# Designing a minibinder against LptC

The target was LptC from a Gemmatimonadota bacterium, a periplasmic protein of the ABC transporter system that exports lipopolysaccharide. The site consisted mostly of β-strands, with an exposed strand edge beside a patch of hydrophobic side chains. All structures and binding outcomes described here came from computation, and none was measured.

Target sequence: MRPRTRVAPLVAALLGVLTACEQGSEPAAGPTDADGIQADQVVYGARQNMTTEGIRDAILDADSLFMWADSSHVYIEGLRLTVFSENGTREATITALRGRLSEANSELIATGDVVLTIAEGNREVRSEEIRFAPDTDRIWTDSAVVMTSGDCTVRGTRMQADMSFEDVRIWGTSGQECSSS

Starting minibinder, 93 residues: MRRIPLPADPSRYPGWLIVYLDPDDVLVVFHYRDDEGRVRVAGIGVAPREAVESDDETLEEVARPVQEFAPDERLVSQAIRFAAFLSSFPRRR

Predicted structure:
């Protein structure tokens, strides 16, 4: 057993790690420069866990978070959102290249190669933009959407659903295409 | 920088935010909503990155006072602000 290296050497090791992983000045590779936007606050790599009464509601993962001092929005690069049911099982996942979270209306706007995977029915929804408003139990897009369910595909120009996907509506569709007869 | 203690009772802190410091360590901001819906910080610690793979009880068990790691105070302040903002969303119906 060798437990004594846990206190003082740990502090020294952390100081060594800090000098190896420079930070004071910005990591520079930040998406802020790529978009021409300078954020007041930037963090790289984050995971937010949200629970209610001991049950996990959701986990949000982000490759980068950007915030401005006077903004009620957070911009997200590399968005991954996992939503859990009331019994704690994974219900859905959302991935997108970018996200914008608004506190004013509690709305998440996912953009860029958006993929929504729903465990029930093994369903998947793809679009360039999907909006989420949990406070009003609403998911929607006014962009082109492709939904697959098993061997069937539905394409449309607009979609609306509730957060449990019990009521899904797709507009502008030419019908459902299935591989089985 | 004022010392912020580690949380004593994890059942009182229904949320946490992890901010990645480096390959080995993460900053953890434990938070909750008060009766008026405001996000309050319950504690801040530093934990091994590998603990992110475990459930919430493991994070509270391995997190150490942030002062032992002397992280950049600006990063700590940023993490607290992000935790407050992100905790307002998503909300269930």
């Amino acid at each position: 057993m060798r437990p004594r290296t846990r206190v003082a050497p740990l502090v020294a090791a952390l100081l060594g790690v800090l000098t190896a992983c420079e930070q004071g000045s910005e990591p520079a590779a930040g998406p802020t420069d790529a978009d021409g936007i300078q954020a007041d606050q930037v963090v790289y790599g984050a995971r937010q866990n949200m629970t209610t009464e001991g049950i996990r509601d959701a986990i949000l993962d982000a490759d980068s978070l950007f915030m401005w001092a006077d903004s009620s929005h957070v911009y997200i690069e590399g968005l991954r959102l996992t939503v859990f049911s009331e019994n704690g099982t994974r219900e859905a996942t959302i991935t997108a290249l970018r996200g914008r979270l608004s506190e004013a209306n509690s709305e998440l706007i996912a953009t860029g190669d958006v993929v929504l995977t729903i465990a029930e029915g093994n369903r998947e929804v793809r679009s360039e933009e999907i909006r989420f408003a949990p406070d009003t139990d609403r998911i929607w897009t006014d962009s082109a959407v492709v939904m697959t369910s098993g061997d069937c595909t539905v394409r449309g120009t607009r979609m609306q659903a509730d957060m449990s996907f019990e009521d899904v509506r797709i507009w502008g569709t030419s019908g459902q295409e299935c591989s089985s007869s | 920088m004022r010392r912020i203690p580690l949380p004593a009772d994890p059942s009182r802190y229904p949320g946490w935010l992890i901010v990645y410091l480096d390959p080995d360590d993460v900053l953890v901001v434990f938070h909750y909503r008060d009766d008026e819906g405001r996000v309050r910080v319950a504690g801040i610690g530093v934990a091994p990155r590998e603990a992110v793979e475990s459930d919430d009880e493991t994070l509270e068990e391995v997190a150490r006072p942030v002062q032992e790691f002397a992280p950049d105070e600006r990063l700590v302040s940023q993490a607290i602000r992000f935790a407050a903002f992100l905790s307002s969303f998503p909300r269930r119906r």

The binder's first strand paired with the target edge between Gly45 and Thr51, while its third helix and the following loop lay across the neighboring strands. This starting design served as the first lead.

## 1. p.Leu75Ile and p.Phe85Trp

Together, p.Leu75Ile and p.Phe85Trp in the third helix were predicted to diminish binding greatly. Binder Leu75 had only grazed target Val43, whereas Phe85 had nestled among target residues including Met67, Val74 and Leu101. The variant could not be placed reliably. Tryptophan may have been too bulky for that pocket, although the isoleucine could also have contributed.

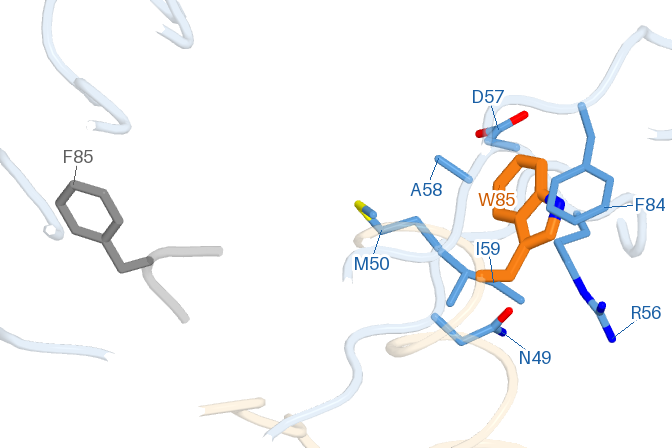
The p.Phe85Trp variant overlaid on the earlier pose near target Met50, Asp57 and Phe84, with the old side chain gray, the new one orange and target residues blue. Throughout, dashed lines are the polar contacts of just the one model drawn; the discussion ignores those that don't recur across predictions.

## 2. p.Phe85Tyr and p.Arg92Lys

With p.Phe85Tyr and p.Arg92Lys, computed binding went down sharply, and no dependable pose emerged. Tyrosine added a hydroxyl to a ring with largely nonpolar surroundings. Lysine kept the charge of binder Arg92, a loop residue that had formed a salt bridge with target Asp57, but shortened its reach. Either change could have been responsible.

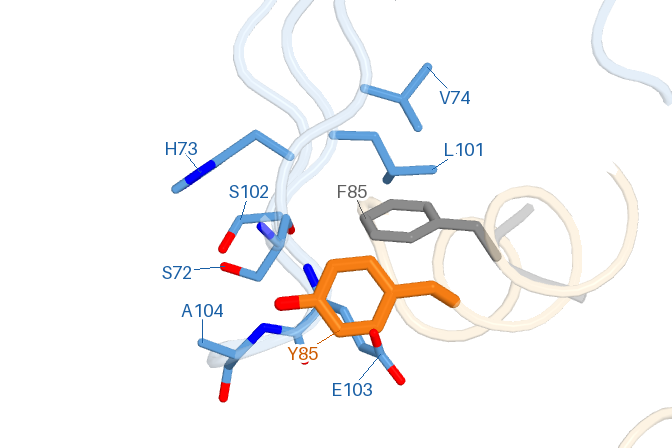
The p.Phe85Tyr variant overlaid on the earlier pose, with target His73, Val74 and Leu101.

## 3. p.Ala83Gln

The design carrying p.Ala83Gln in the third helix was predicted to bind worse. Alanine had brushed target Gln48; glutamine instead rested against target Met50, and the binder shifted. Binder Arg74 gained contacts with target Asp40 and Gln41, but binder Gln78, Arg81 and Phe82 all lost their packing against Gln41. The longer side chain probably nudged the helix out of its seat.

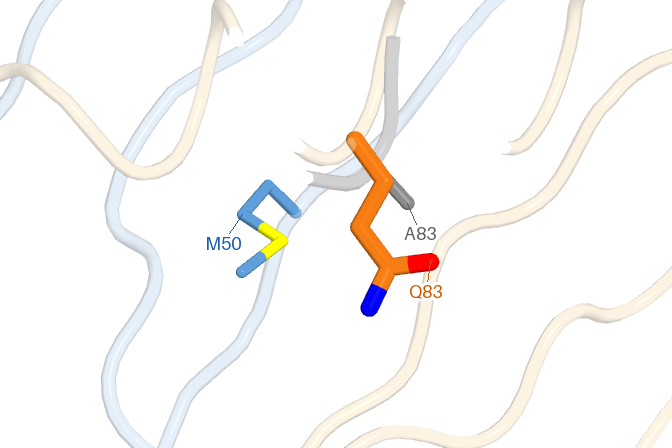
The p.Ala83Gln substitution beside target Met50, with the old binder overlaid on the new pose.

## 4. p.Leu17Arg

The predicted effect of p.Leu17Arg was strongly negative. Leucine, on the binder's pairing strand, had lain against target Gln48, and with arginine the binding position became uncertain. A long, charged side chain may have been hard to accommodate where the strands met.

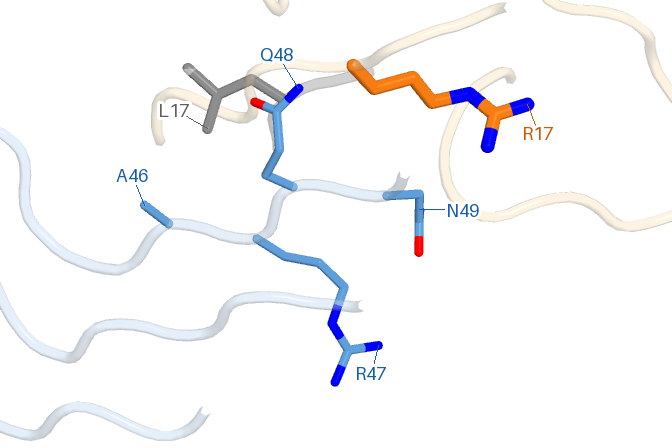
The p.Leu17Arg substitution with target Ala46, Arg47, Gln48 and Asn49.

## 5. p.Leu86Val and p.Ser87Ala

A design combining p.Leu86Val and p.Ser87Ala was predicted to bind more weakly. In the third helix, Leu86 had leaned on target Gln48, which Ser87 only skimmed. No trustworthy pose was available for comparison. Valine's shorter reach and poorer fit to helices offered one explanation, but the loss of the serine hydroxyl was not examined separately.

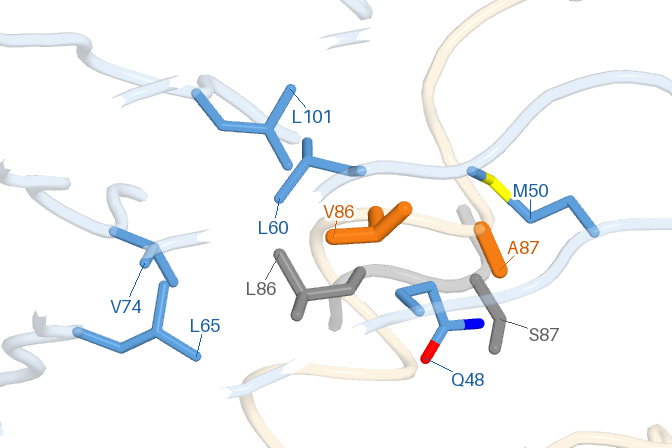
The p.Leu86Val and p.Ser87Ala variant overlaid on the earlier pose, with target Gln48, Met50 and Leu101.

## 6. p.Phe89Asn

The substitution p.Phe89Asn was predicted to diminish binding severely. From the binder's last loop, phenylalanine had covered target Leu101, Glu107, Leu108 and Pro134. The variant had no well-defined placement, suggesting that a small polar amide could not replace a broad ring on this mostly hydrophobic patch.

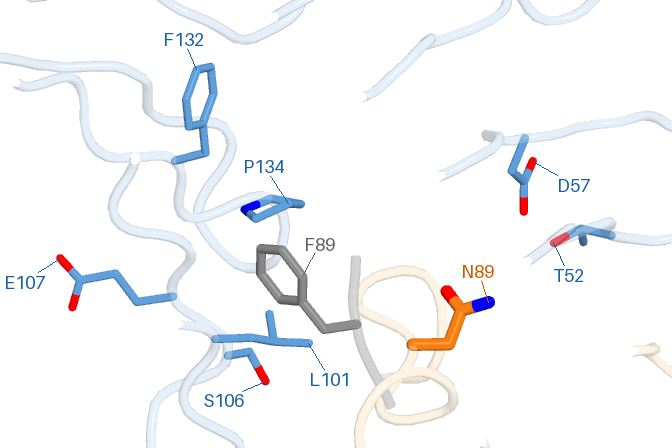
The p.Phe89Asn variant overlaid on the earlier pose, with target Leu101, Glu107 and Pro134.

## 7. p.Glu53Ala

Computed binding went far down with p.Glu53Ala, in the binder's first helix. The glutamate had made no lasting contact with the target, yet the variant could not be positioned with confidence. The contacts did not explain this result. The starting design remained the current lead.

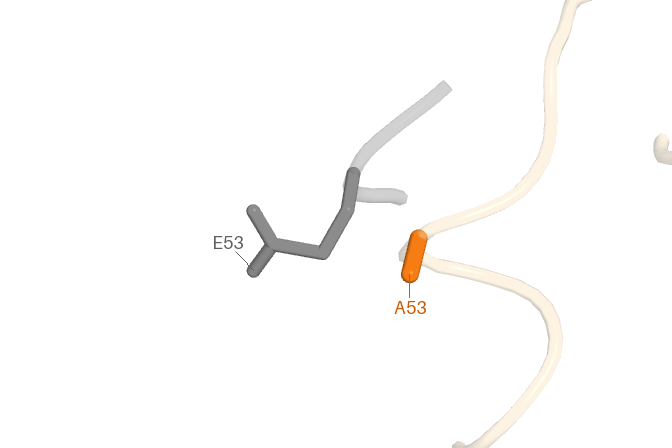
The p.Glu53Ala substitution, with no target residue near enough to draw.

## 8. p.Ile18Leu and p.Asp25Arg

The design with p.Ile18Leu and p.Asp25Arg was predicted to bind better. On the first strand, Leu18 kept the backbone hydrogen bond to target Arg47 and added packing against it. Position 25, on the second strand, had no steady target contact before or after.

Elsewhere, binder Ser11, Asp55 and Arg81 gained contacts with target Glu53, Arg56 and Ser71, respectively, while binder Trp16 lost its packing against target Arg47, and binder Phe89 against target Leu108. Leucine's shape may have suited the nonpolar stem of Arg47, although the charge reversal could also have mattered. Both substitutions were carried forward in the current lead.

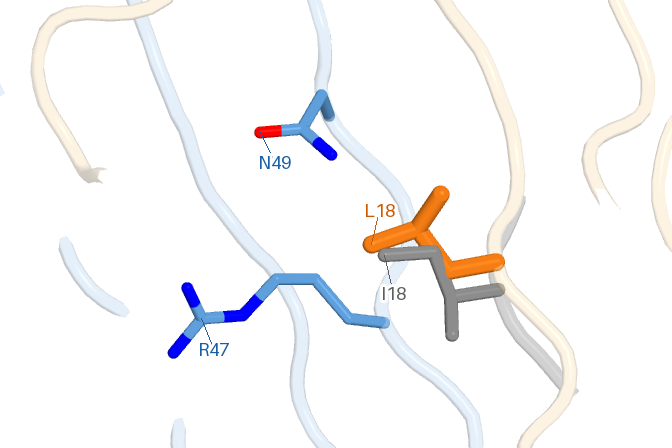
The p.Ile18Leu substitution with target Arg47 and Asn49.

## 9. p.His31Ala and p.Phe89Leu

Adding p.His31Ala and p.Phe89Leu to the current lead had a strongly negative predicted effect. Binder His31, on the second strand, had hydrogen-bonded to target Gln48, and Phe89 had rested on target Leu101, Ser106 and Glu107. Alanine could not supply that bond, and leucine offered less surface than the ring. With both changed and no reliable pose, their effects could not be separated.

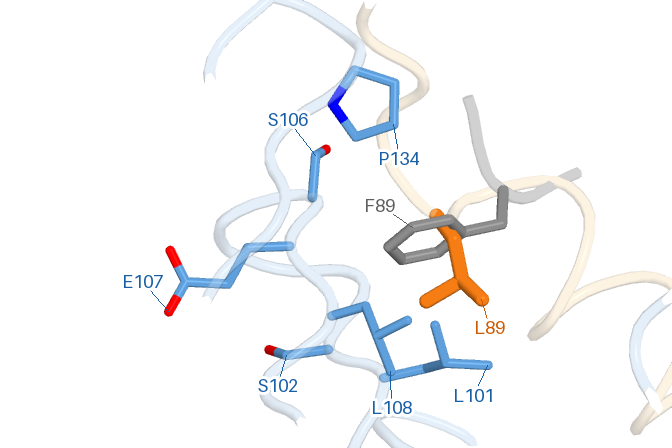
The p.Phe89Leu variant overlaid on the earlier pose, with target Leu101, Ser106 and Glu107.

## 10. p.Pro14Leu

At the start of the first strand, p.Pro14Leu was predicted to boost binding. Leucine retained proline's backbone pairing with target Thr51 and added further hydrogen bonding from its backbone to that residue. Binder Trp16 regained target Arg47, and binder Asp56 formed a hydrogen bond with target Asn49 and a salt bridge with target Arg56, while the recent contacts of binder Ser11 and Asp55 disappeared.

The benefit plausibly came from the backbone, since leucine supplied the amide hydrogen and flexibility that proline lacked. This design became the current lead.

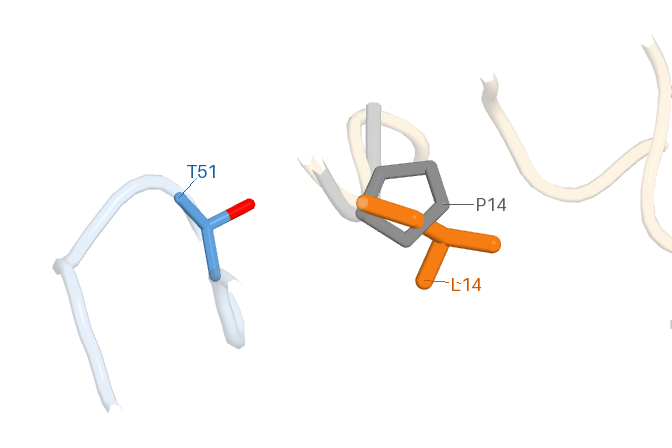
The p.Pro14Leu substitution beside target Thr51.

## 11. p.Phe85Glu

With p.Phe85Glu, the binder was predicted to bind more weakly than the current lead. Glutamate still touched target Met67, Ser72 and Val74, but lost the ring's packing against Ser71, His73 and Leu101 through Glu103. New contacts from binder Val52 and Arg91 did not compensate. Consistent with the tryptophan and tyrosine designs, the pocket seemed to prefer both the size and the nonpolar character of phenylalanine.

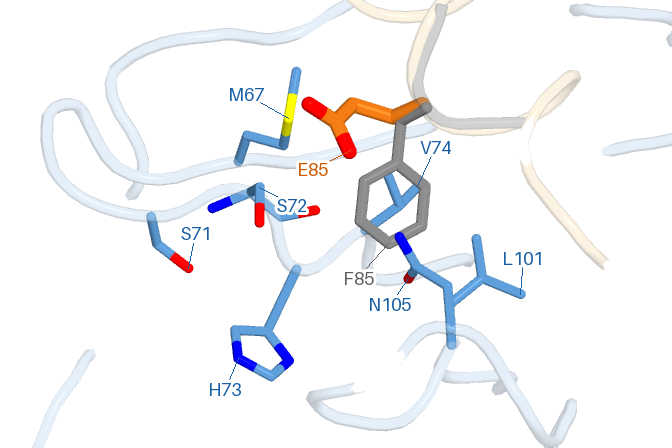
The p.Phe85Glu substitution with target Met67, Ser72, Val74 and Leu101.

## 12. p.Pro10Ala

The design with p.Pro10Ala was predicted to bind far worse. In the loop before the first strand, proline had made a backbone hydrogen bond with target Gly54, which alanine scarcely reached. Binder Trp16 also lost target Arg47, and binder Asp56 lost target Asn49 and Arg56. Here, proline's rigidity may have held the loop in a useful shape.

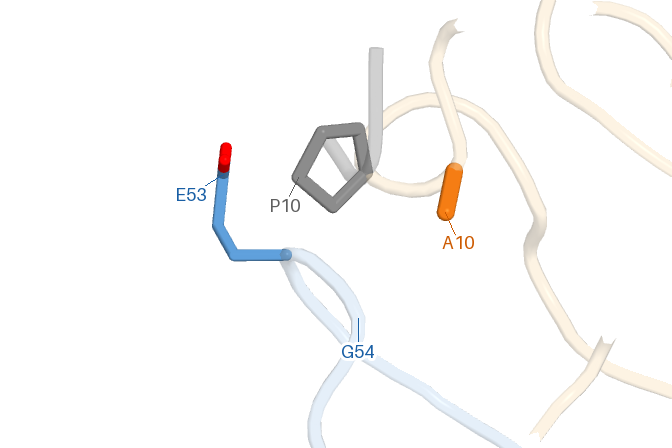
The p.Pro10Ala substitution with target Glu53 and Gly54.

## 13. p.Tyr20Pro and p.Asp55Glu

Computed binding went down with p.Tyr20Pro and p.Asp55Glu. On the first strand, proline still touched target Gly45 but lost tyrosine's backbone hydrogen bond to it. Binder loop position 55, previously without a steady partner, now bonded with target Arg56 and Arg90. The pose moved, and the same Trp16 and Asp56 contacts were lost. Proline's missing amide hydrogen was a likely cause, though it was not isolated.

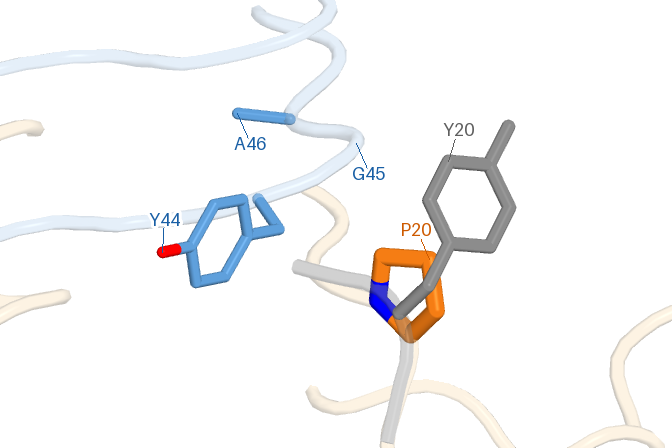
The p.Tyr20Pro substitution with target Tyr44, Gly45 and Ala46.

## 14. p.Asp55Glu and p.Phe82Val

Pairing p.Asp55Glu with p.Phe82Val was predicted to diminish binding greatly. In the third helix, Phe82 had spanned target Gln41 through Val43, Leu65 through Met67, and Val74; valine reached only Leu65 and Met67. Binder Glu55 gained target Arg56, Ile59 and Arg90, while Asp56 again lost its partners and Trp16 its packing against Arg47. The smaller valine probably left a hydrophobic hollow underfilled.

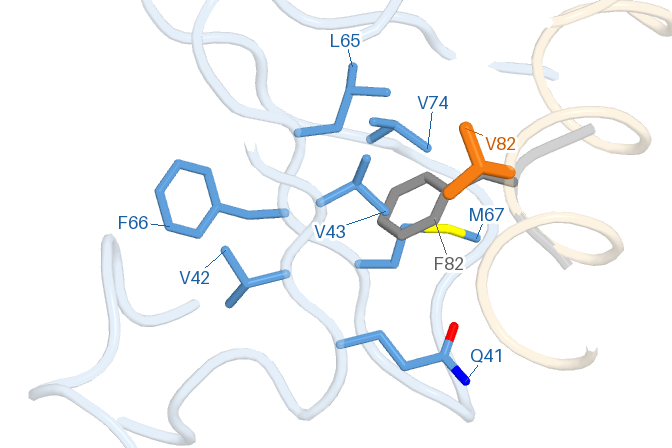
The p.Phe82Val substitution with target Val43, Leu65, Met67 and Val74.

## 15. p.Pro65Ser and p.Phe82Val

The predicted effect of p.Pro65Ser with p.Phe82Val was strongly negative. Neither proline nor serine at binder loop position 65 engaged the target steadily. Valine again reached only target Leu65 and Met67, and the Trp16 and Asp56 losses recurred. Similar results with different companion substitutions pointed toward the missing ring, although p.Phe82Val was never tried alone.

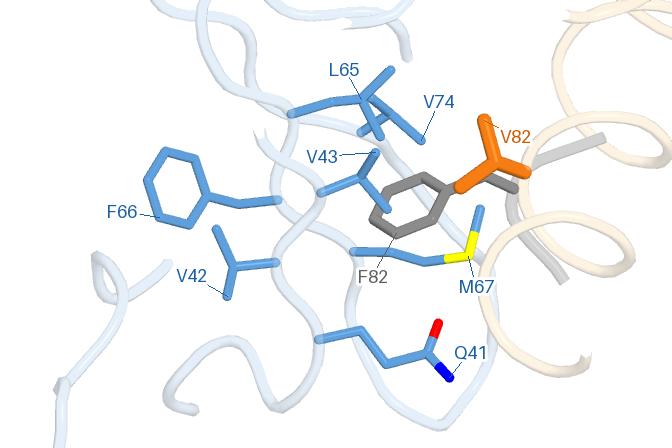
The p.Phe82Val substitution with target Gln41, Leu65, Phe66 and Met67.

## What this target wanted from a binder

The best design overall was design 10, carrying p.Pro14Leu, p.Ile18Leu and p.Asp25Arg. It was predicted to bind far better than the start, and its interface was modeled with confidence.

Final sequence: MRRIPLPADPSRYLGWLLVYLDPDRVLVVFHYRDDEGRVRVAGIGVAPREAVESDDETLEEVARPVQEFAPDERLVSQAIRFAAFLSSFPRRR

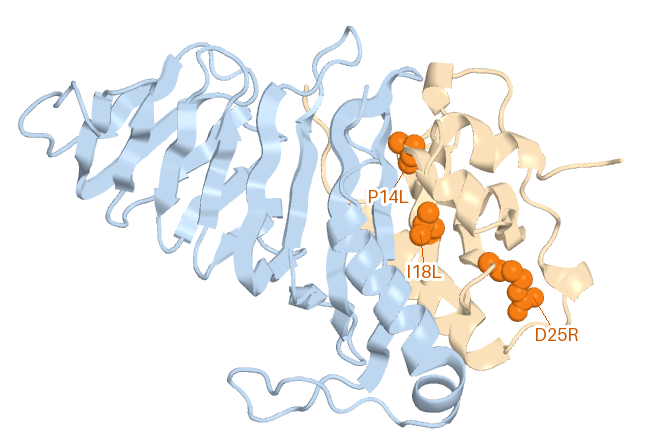
The final complex, with the target pale blue, the binder pale orange and side chains differing from the start as orange spheres.

Along the strand edge, the predictions favored backbone pairing from binder positions 14, 16, 18 and 20 to target Thr51, Asn49, Arg47 and Gly45. They preferred leucine at 14 and 17, and leucine at 18 in company with arginine at 25. Proline suited the loop at position 10, but designs with it at strand positions 14 or 20 fared worse.

On the hydrophobic surface, they favored phenylalanine at binder positions 82, 85 and 89, covering target Val43, Leu65, Met67, Val74 and Leu101. Polar contacts surrounded this core, linking binder His31, Asp56 and Arg92 to target Gln48, Arg56 and Glu91, respectively.

The predictions argued against charge at binder positions 17 and 85, a small polar residue at 89, glutamine at 83 and, for unexplained reasons, alanine at 53. Less directly, the paired substitutions argued against shrinking positions 31, 82, 86 or 89, or enlarging the ring at 85.